# A nanobody against a YdhG-like domain protein: questions and answers

An exposed tryptophan, flanked by glycines and lysines, marks the site studied here. It belongs to a bacterial YdhG-like domain-containing protein, and the binder is a nanobody. Every structure and every binding effect below is computed; nothing has been measured.

Target sequence: MALSALDDKSKVPDVKELKRVLGRSHEHWESLITFLKSEYEPLDQMWNFGGKNWGWSLRLKQKKRTVLYMTPCEGNILVGFVLGEKAVKAAHESALPKSVLTVIDKAKKYAEGRGVRIEVGNKKDCEVVKKLAAIKMNN

Starting nanobody: EVQLVESGGGLVQPGGSLRLSCVGSGRSISDYIMGWYRQAPGQEPEFLARILTDGSTNYADSVKGRFTISRDLAKSTVYLQMDYLKPEDTAVYYCNASSFIWDEDAWGQGTQVTVSS

The two are predicted to dock like this:
């Protein structure tokens, strides 16, 4: 089973398929997109396919800089960030929940930084994502 | 999974130049941080250079000013231009591709560079 609920390489995701797999979480997807478009214009949205183990994920970029990734899962959204050490330090100086800070501290290090994934199933999760986006993009 | 093949190694005299190539296949290298490492026998691998997905570059102090990393996305190729080569640059050179979104850390087979008179 792919991580993404959208796992057909031959079909780039569209609104109809997103609504189908996300269900009620589609409102959170749209809320995040609207927010990110407003905050980080010009915002490029690029769907990437990661093979049968990963499926489709959406990369959101301001110019050349990746803001975050959004993966549509069954009824849920998985949001990915890569945080450099300046952003990690800034996250610890912010009002993020302790559980989120623990995820950051234990995150796997890649060449580009720490890879953090946040599940989004409610409005509180959306606010965490918005805060992390600001932390990443200001650092 | 991305597959990486290095080429361009060989024997060169001190002060000479070489250009290494790393061809990626399977996935677009635009999704990856691409890097060059080297390893001499009996030693730990040494980071040399990387090019981030946004095109920005980082270099190890030991090679800064002598080595240049670049890429050609249309050819799915990453390069390492090595100038002013010294005998201590002798090693097997490896290309690396790293991706958070695909949780991937791929390596080539390596190409030998020997700097000797």

Residues are numbered sequentially along each chain. The tryptophan is target Trp54. In the starting model, the binder's third loop (CDR3) covers it with Trp102, while Phe100 sits against target Tyr69, Gly80 and Val82. Each variant is made from the best design so far, and a change is carried forward only if it improves on that design.

## 1. Arginine 27 to serine, aspartate 103 to asparagine

Q: Characterise the binding outcome of changing arginine 27 to serine in CDR1 together with aspartate 103 to asparagine in CDR3.

A: Predicted binding is about unchanged, so the starting design stays. Arg27 hydrogen-bonds to the backbone of target Gly50. Asp103 forms a salt bridge with target Lys108, hydrogen-bonds to Tyr110 and touches Trp54. The model places neither new side chain reliably. Asparagine loses the charge but stays polar and similar in size, which may limit the cost; the pair cannot be separated.

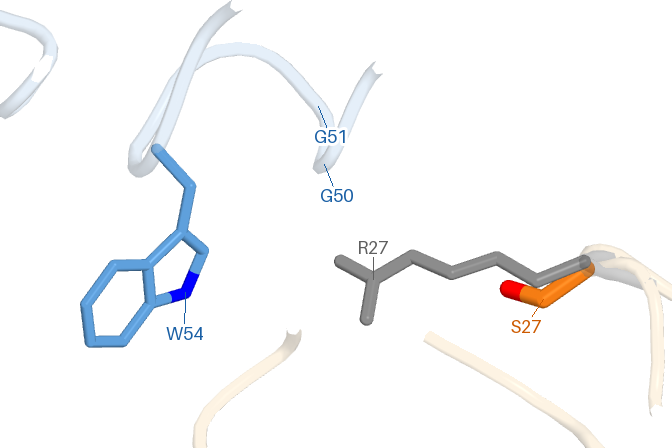
Arginine 27 to serine, laid onto the earlier design's pose, near target Gly50, Gly51 and Trp54; old side chain gray, new one orange, target residues blue. These views use one predicted model apiece and draw its polar contacts as dashes; a bond that most other predictions lack is treated as absent in the text.

## 2. Isoleucine 33 to asparagine, leucine 52 to threonine

Q: Determine whether the variant with isoleucine 33 to asparagine (CDR1) and leucine 52 to threonine (CDR2) retains, exceeds or falls short of the predicted binding of the best design so far.

A: It is predicted to exceed it, and becomes the best design so far. Ile33 rests on target Ala111 and Glu112; Asn33 keeps contact with Glu112 and adds a hydrogen bond to it. Leu52 has no lasting contact, and Thr52 only grazes Glu112. A polar side chain probably suits the charged glutamate better than a greasy one, though the two changes share the credit.

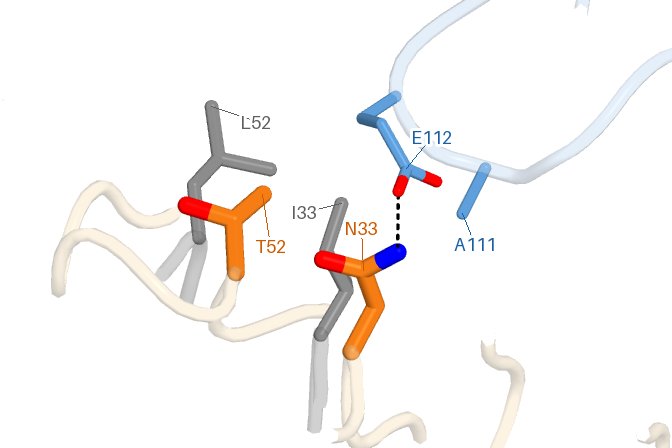
Isoleucine 33 to asparagine and leucine 52 to threonine, with target Ala111 and Glu112.

## 3. Aspartate 103 to isoleucine

Q: Does changing aspartate 103 to isoleucine, in CDR3, strengthen how the binder is predicted to hold onto the target?

A: No, predicted binding gets much weaker, and the best design so far stands. Asp103 holds target Lys108 by a salt bridge, hydrogen-bonds to Tyr110 and touches Trp54. Ile103 has no dependable modelled position. An uncharged, nonpolar side chain can replace neither polar interaction, which likely explains the loss.

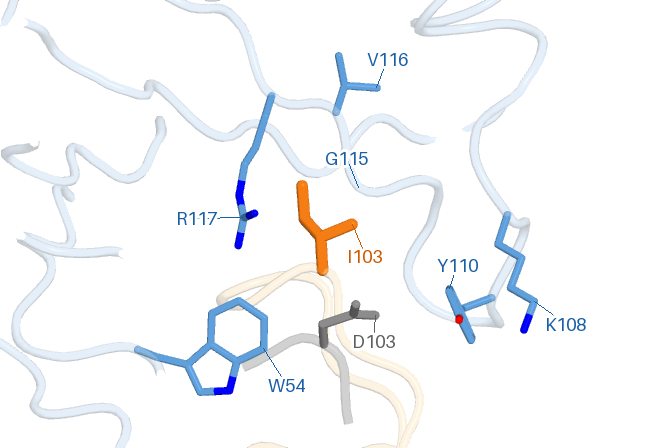
Aspartate 103 to isoleucine, with target Trp54, Lys108 and Tyr110 among the residues drawn.

## 4. Isoleucine 101 to phenylalanine

Q: Does isoleucine 101 to phenylalanine, in CDR3, weaken predicted binding?

A: Yes, it does, and the change is dropped. Ile101 lies against target Ser57 and Tyr69, and its backbone hydrogen-bonds to Arg117. The model is unsure where Phe101 goes, so the contacts do not explain the result. Perhaps a rigid aromatic ring is harder to fit here than isoleucine's smaller side chain.

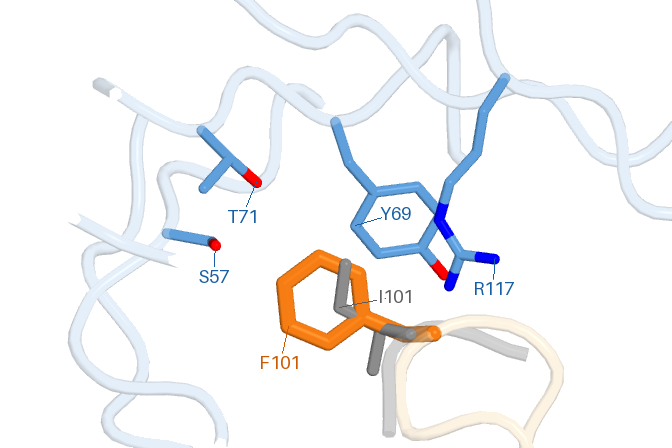
Isoleucine 101 to phenylalanine, with target Ser57, Tyr69, Thr71 and Arg117.

## 5. Serine 99 to glycine

Q: Characterise the binding outcome of serine 99 to glycine, in CDR3.

A: Predicted binding is severely impaired, and serine stays. Ser99 makes only slight contact with target Tyr110, too little to account for so large a loss, and the glycine variant has no reliable pose here. Glycine makes a backbone more flexible, so the loop may hold its shape less well.

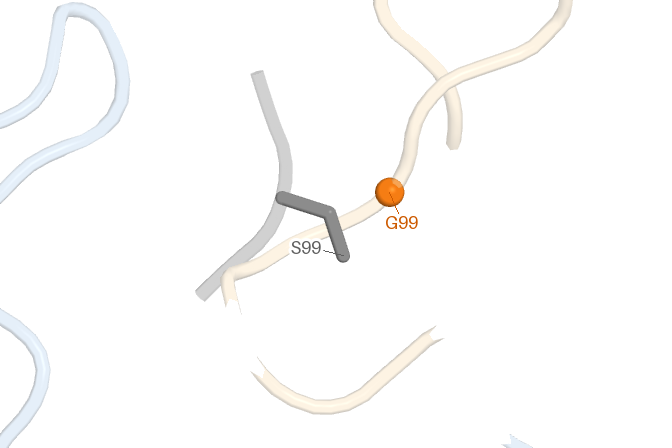
Serine 99 to glycine, with no target residue close enough to be drawn.

## 6. Serine 98 to phenylalanine

Q: Determine whether the serine 98 to phenylalanine variant, changed in CDR3, retains, exceeds or falls short of the predicted binding of the best design so far.

A: It is predicted to fall far short, so it is not kept. Ser98 lightly meets target Tyr110 and Ala111. Phe98 cannot be placed with confidence. A likely reason is that a large, nonpolar ring does not suit a spot occupied by a small polar side chain.

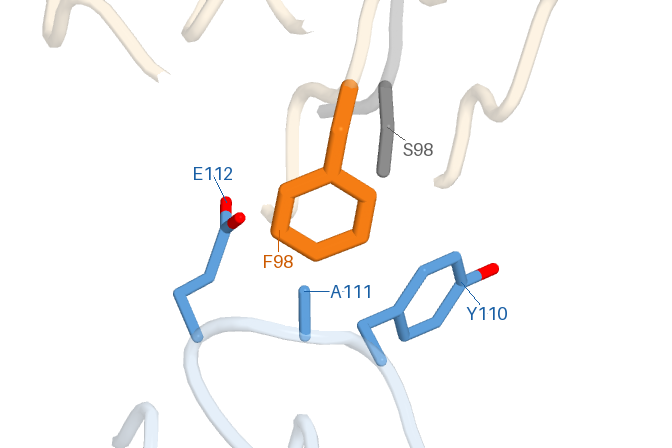
Serine 98 to phenylalanine, with target Tyr110, Ala111 and Glu112.

## 7. Phenylalanine 100 to methionine

Q: Does phenylalanine 100 to methionine, in CDR3, strengthen the modelled hold on the target?

A: No, predicted binding gets much weaker, and phenylalanine stays. Phe100 touches target Tyr69, Gly80, Phe81, Val82, Tyr110, Gly115 and Arg117, and its backbone hydrogen-bonds to Arg117. Met100 has no trustworthy placement. Methionine is also nonpolar, so the missing aromatic ring is the likelier cause.

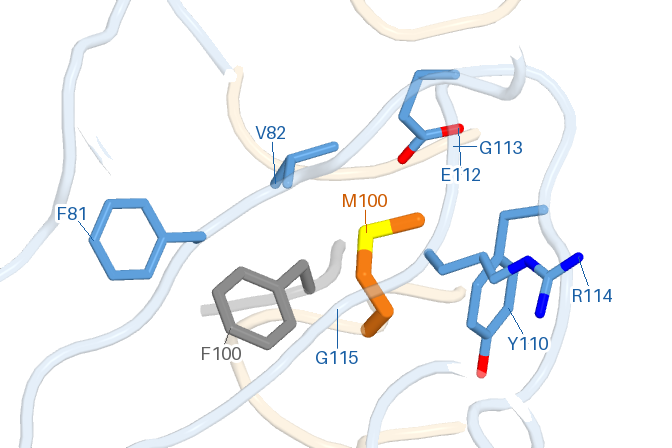
Phenylalanine 100 to methionine, with target Phe81, Val82, Tyr110 and Gly115 among the residues drawn.

## 8. Serine 99 to tyrosine

Q: Does serine 99 to tyrosine, in CDR3, weaken predicted binding?

A: Yes, by a large margin, and the change is not carried forward. Ser99 has only its slight contact with target Tyr110, and the model does not settle on a position for Tyr99. The new side chain is far larger than serine, so crowding is a plausible cause.

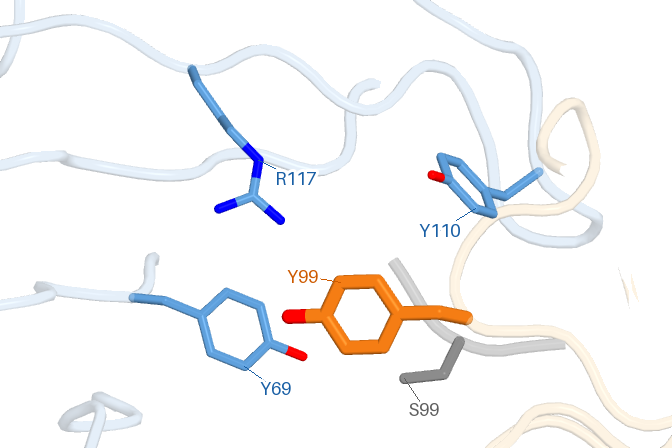
Serine 99 to tyrosine, laid onto the earlier design's pose, with target Tyr69, Tyr110 and Arg117.

## 9. Isoleucine 101 to arginine

Q: Characterise the binding outcome of isoleucine 101 to arginine, in CDR3.

A: Predicted binding is about unchanged, so isoleucine remains. Ile101 touches target Ser57 and Tyr69, with a backbone hydrogen bond to Arg117. Arg101 keeps touching Tyr69, reaches Asn48, and hydrogen-bonds to Asn48 and to both the side chain and backbone of Ser57. The bond to Arg117 is no longer seen, while binder Thr53 gains one to Glu112. Arg101 also sits near target Arg59, and that like charge may offset the gains.

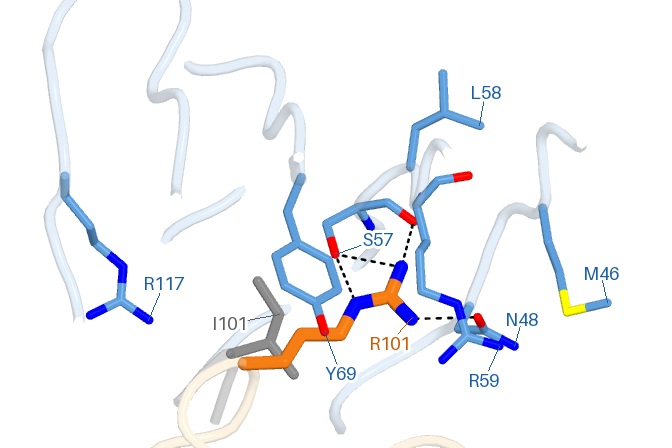
Isoleucine 101 to arginine, with target Asn48, Ser57, Arg59 and Tyr69 among the residues drawn.

## 10. Isoleucine 101 to serine, aspartate 103 to serine

Q: Determine whether the variant with isoleucine 101 and aspartate 103 both changed to serine, in CDR3, retains, exceeds or falls short of the predicted binding of the best design so far.

A: It is predicted to fall far short, and both changes are dropped. Ile101 contributes contacts with target Ser57 and Tyr69; Asp103 contributes the Lys108 salt bridge and the Tyr110 hydrogen bond. Neither serine is placed confidently. Serine offers neither isoleucine's nonpolar surface nor aspartate's charge, but the pair does not show which loss matters more.

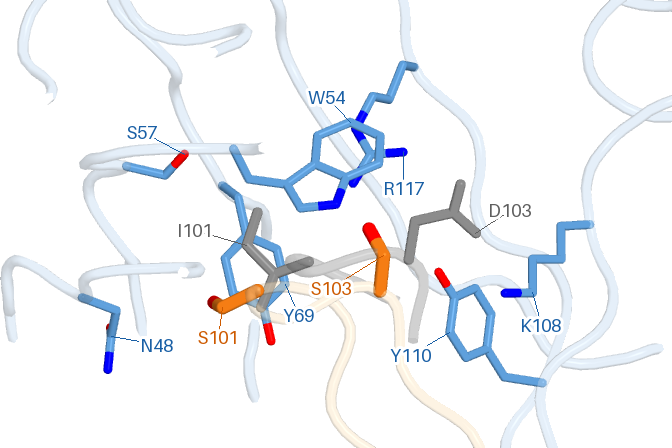
Isoleucine 101 to serine and aspartate 103 to serine, with target Ser57, Tyr69, Lys108 and Tyr110 among the residues drawn.

## 11. Serine 99 to arginine

Q: Does serine 99 to arginine, in CDR3, strengthen how the binder is predicted to hold onto the target?

A: No, predicted binding gets much weaker, and serine stays again. It gives up only a slight contact with target Tyr110, and Arg99 has no clear modelled position. As with tyrosine, size is a plausible problem, though the contacts do not prove it.

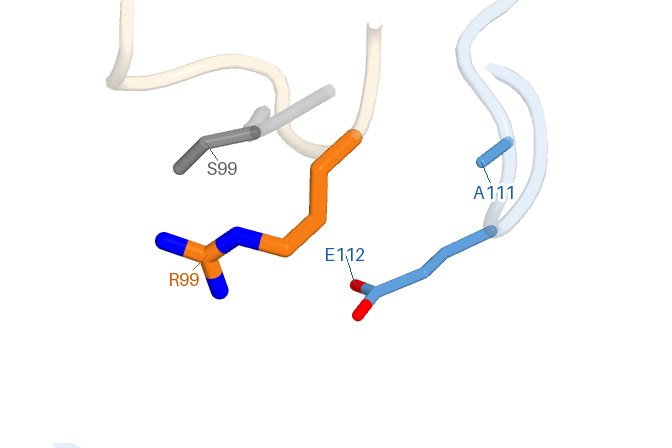
Serine 99 to arginine, with target Ala111 and Glu112.

## 12. Tryptophan 102 to aspartate

Q: Does tryptophan 102 to aspartate, in CDR3, weaken predicted binding?

A: Yes, it does, and tryptophan is kept. Trp102 lies against target Asn48, Phe49, Gly50 and Trp54, and its backbone hydrogen-bonds to Trp54. Asp102 has no reliable pose. A small, charged side chain cannot supply the broad aromatic surface that tryptophan offers, which probably accounts for the loss.

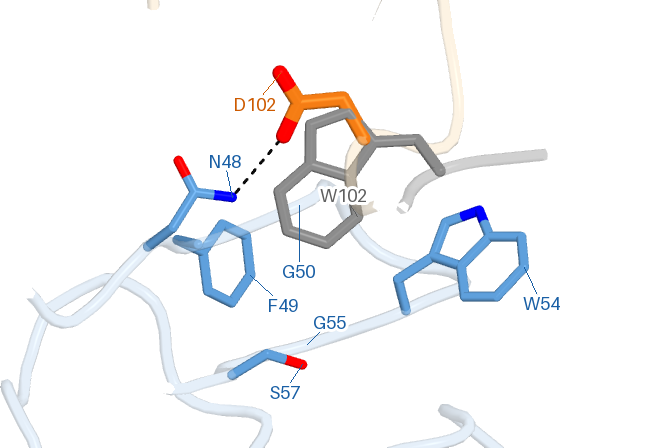
Tryptophan 102 to aspartate, with target Asn48, Phe49, Gly50 and Trp54 among the residues drawn.

## 13. Arginine 50 to lysine, isoleucine 101 to threonine

Q: Characterise the binding outcome of arginine 50 to lysine (CDR2) together with isoleucine 101 to threonine (CDR3).

A: Predicted binding is severely impaired, so neither change is kept. Arg50 touches target Ala111; Ile101 touches Ser57 and Tyr69. Both replacements lack a confident position. Lysine preserves the positive charge, whereas threonine is smaller and more polar than isoleucine, but the pair leaves the blame undivided.

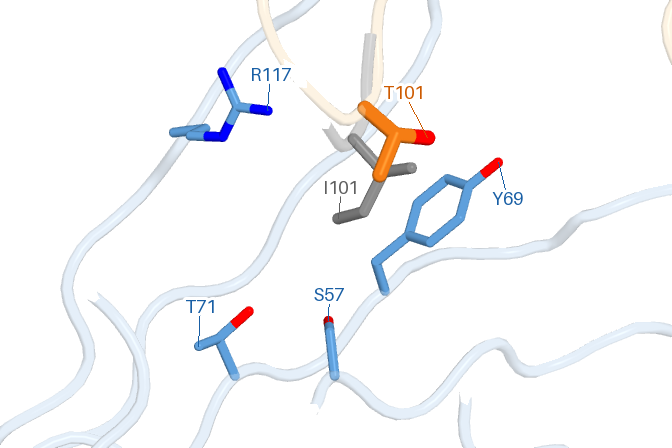
Isoleucine 101 to threonine, with target Ser57, Tyr69, Thr71 and Arg117.

## 14. Serine 98 to aspartate

Q: Determine whether the serine 98 to aspartate variant, changed in CDR3, retains, exceeds or falls short of the predicted binding of the best design so far.

A: It is predicted to exceed it, and becomes the best design so far. Ser98 only lightly meets target Tyr110 and Ala111. Asp98 sits against Tyr110 and its side chain hydrogen-bonds to the backbone of Ala111. In CDR2, Thr53 gains a backbone hydrogen bond to target Arg59, and Asp54 reaches Arg65 and the backbone of Thr66. These polar gains seem to outweigh the nearby like charge of target Glu112.

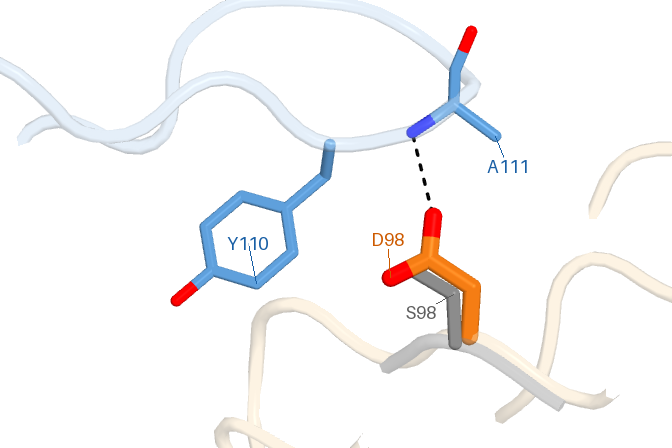
Serine 98 to aspartate, with target Tyr110 and Ala111.

## 15. Asparagine 33 to serine

Q: Does asparagine 33 to serine, in CDR1, strengthen how the binder is predicted to hold onto the target?

A: Yes, it strengthens predicted binding by a large margin, and becomes the best design so far. Asn33 touches target Ala111 and Glu112 and hydrogen-bonds to Glu112; Ser33 keeps the Glu112 contact and bond. Thr53 gains hydrogen bonds to Glu112 through both backbone and side chain but loses one to Arg59. Asp98 now touches Ala111 and no longer crowds Glu112 with like charge. The smaller serine may let the neighbouring loops settle closer.

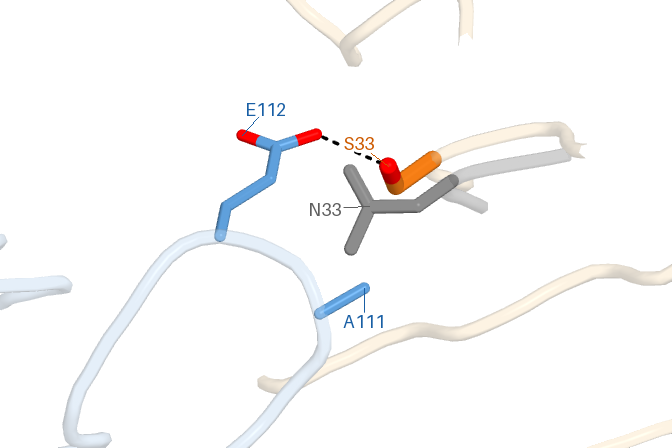
Asparagine 33 to serine, with target Ala111 and Glu112.

## The final design

The overall best design carries serine 33, threonine 52 and aspartate 98, and is predicted to bind far better than the start.

Final nanobody: EVQLVESGGGLVQPGGSLRLSCVGSGRSISDYSMGWYRQAPGQEPEFLARITTDGSTNYADSVKGRFTISRDLAKSTVYLQMDYLKPEDTAVYYCNADSFIWDEDAWGQGTQVTVSS

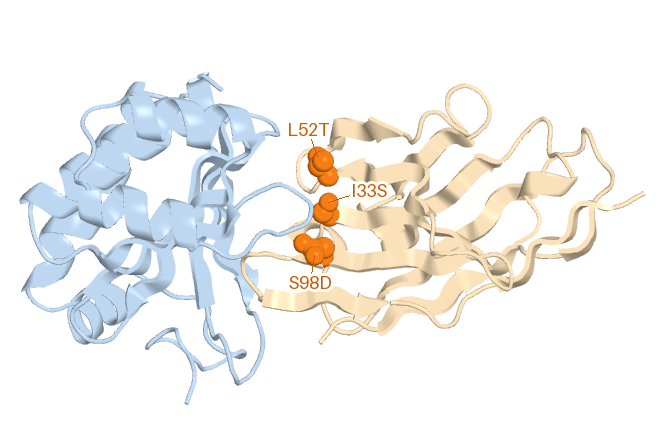
The whole final complex, target pale blue and binder pale orange, with the side chains that differ from the start as orange spheres.

## What this target wants from a binder

The predictions favor a CDR3 with aromatic residues at 100 and 102: phenylalanine over target Tyr69, Gly80 and Val82, and tryptophan beside target Trp54. Position 103 favors a polar side chain, with aspartate pairing with Lys108; isoleucine is costly, while asparagine is tested only alongside another change. At 101, isoleucine and arginine look equivalent and phenylalanine worse; serine and threonine appear only in losing pairs, so their own effect is uncertain.

Position 99 favors serine over glycine, tyrosine and arginine, for reasons the contacts do not settle. Position 98 favors aspartate, which can bond to the backbone of Ala111, and not a bulky ring. Near Glu112, position 33 favors a small polar side chain, with serine ahead of asparagine. In CDR2, Thr53 and Asp54 bond to Glu112, Arg59 and Thr66 in the final model, though neither is tested by a change. Above all, the predictions advise against stripping aromatic surface from the Trp54 side or putting greasy bulk where the target offers charge.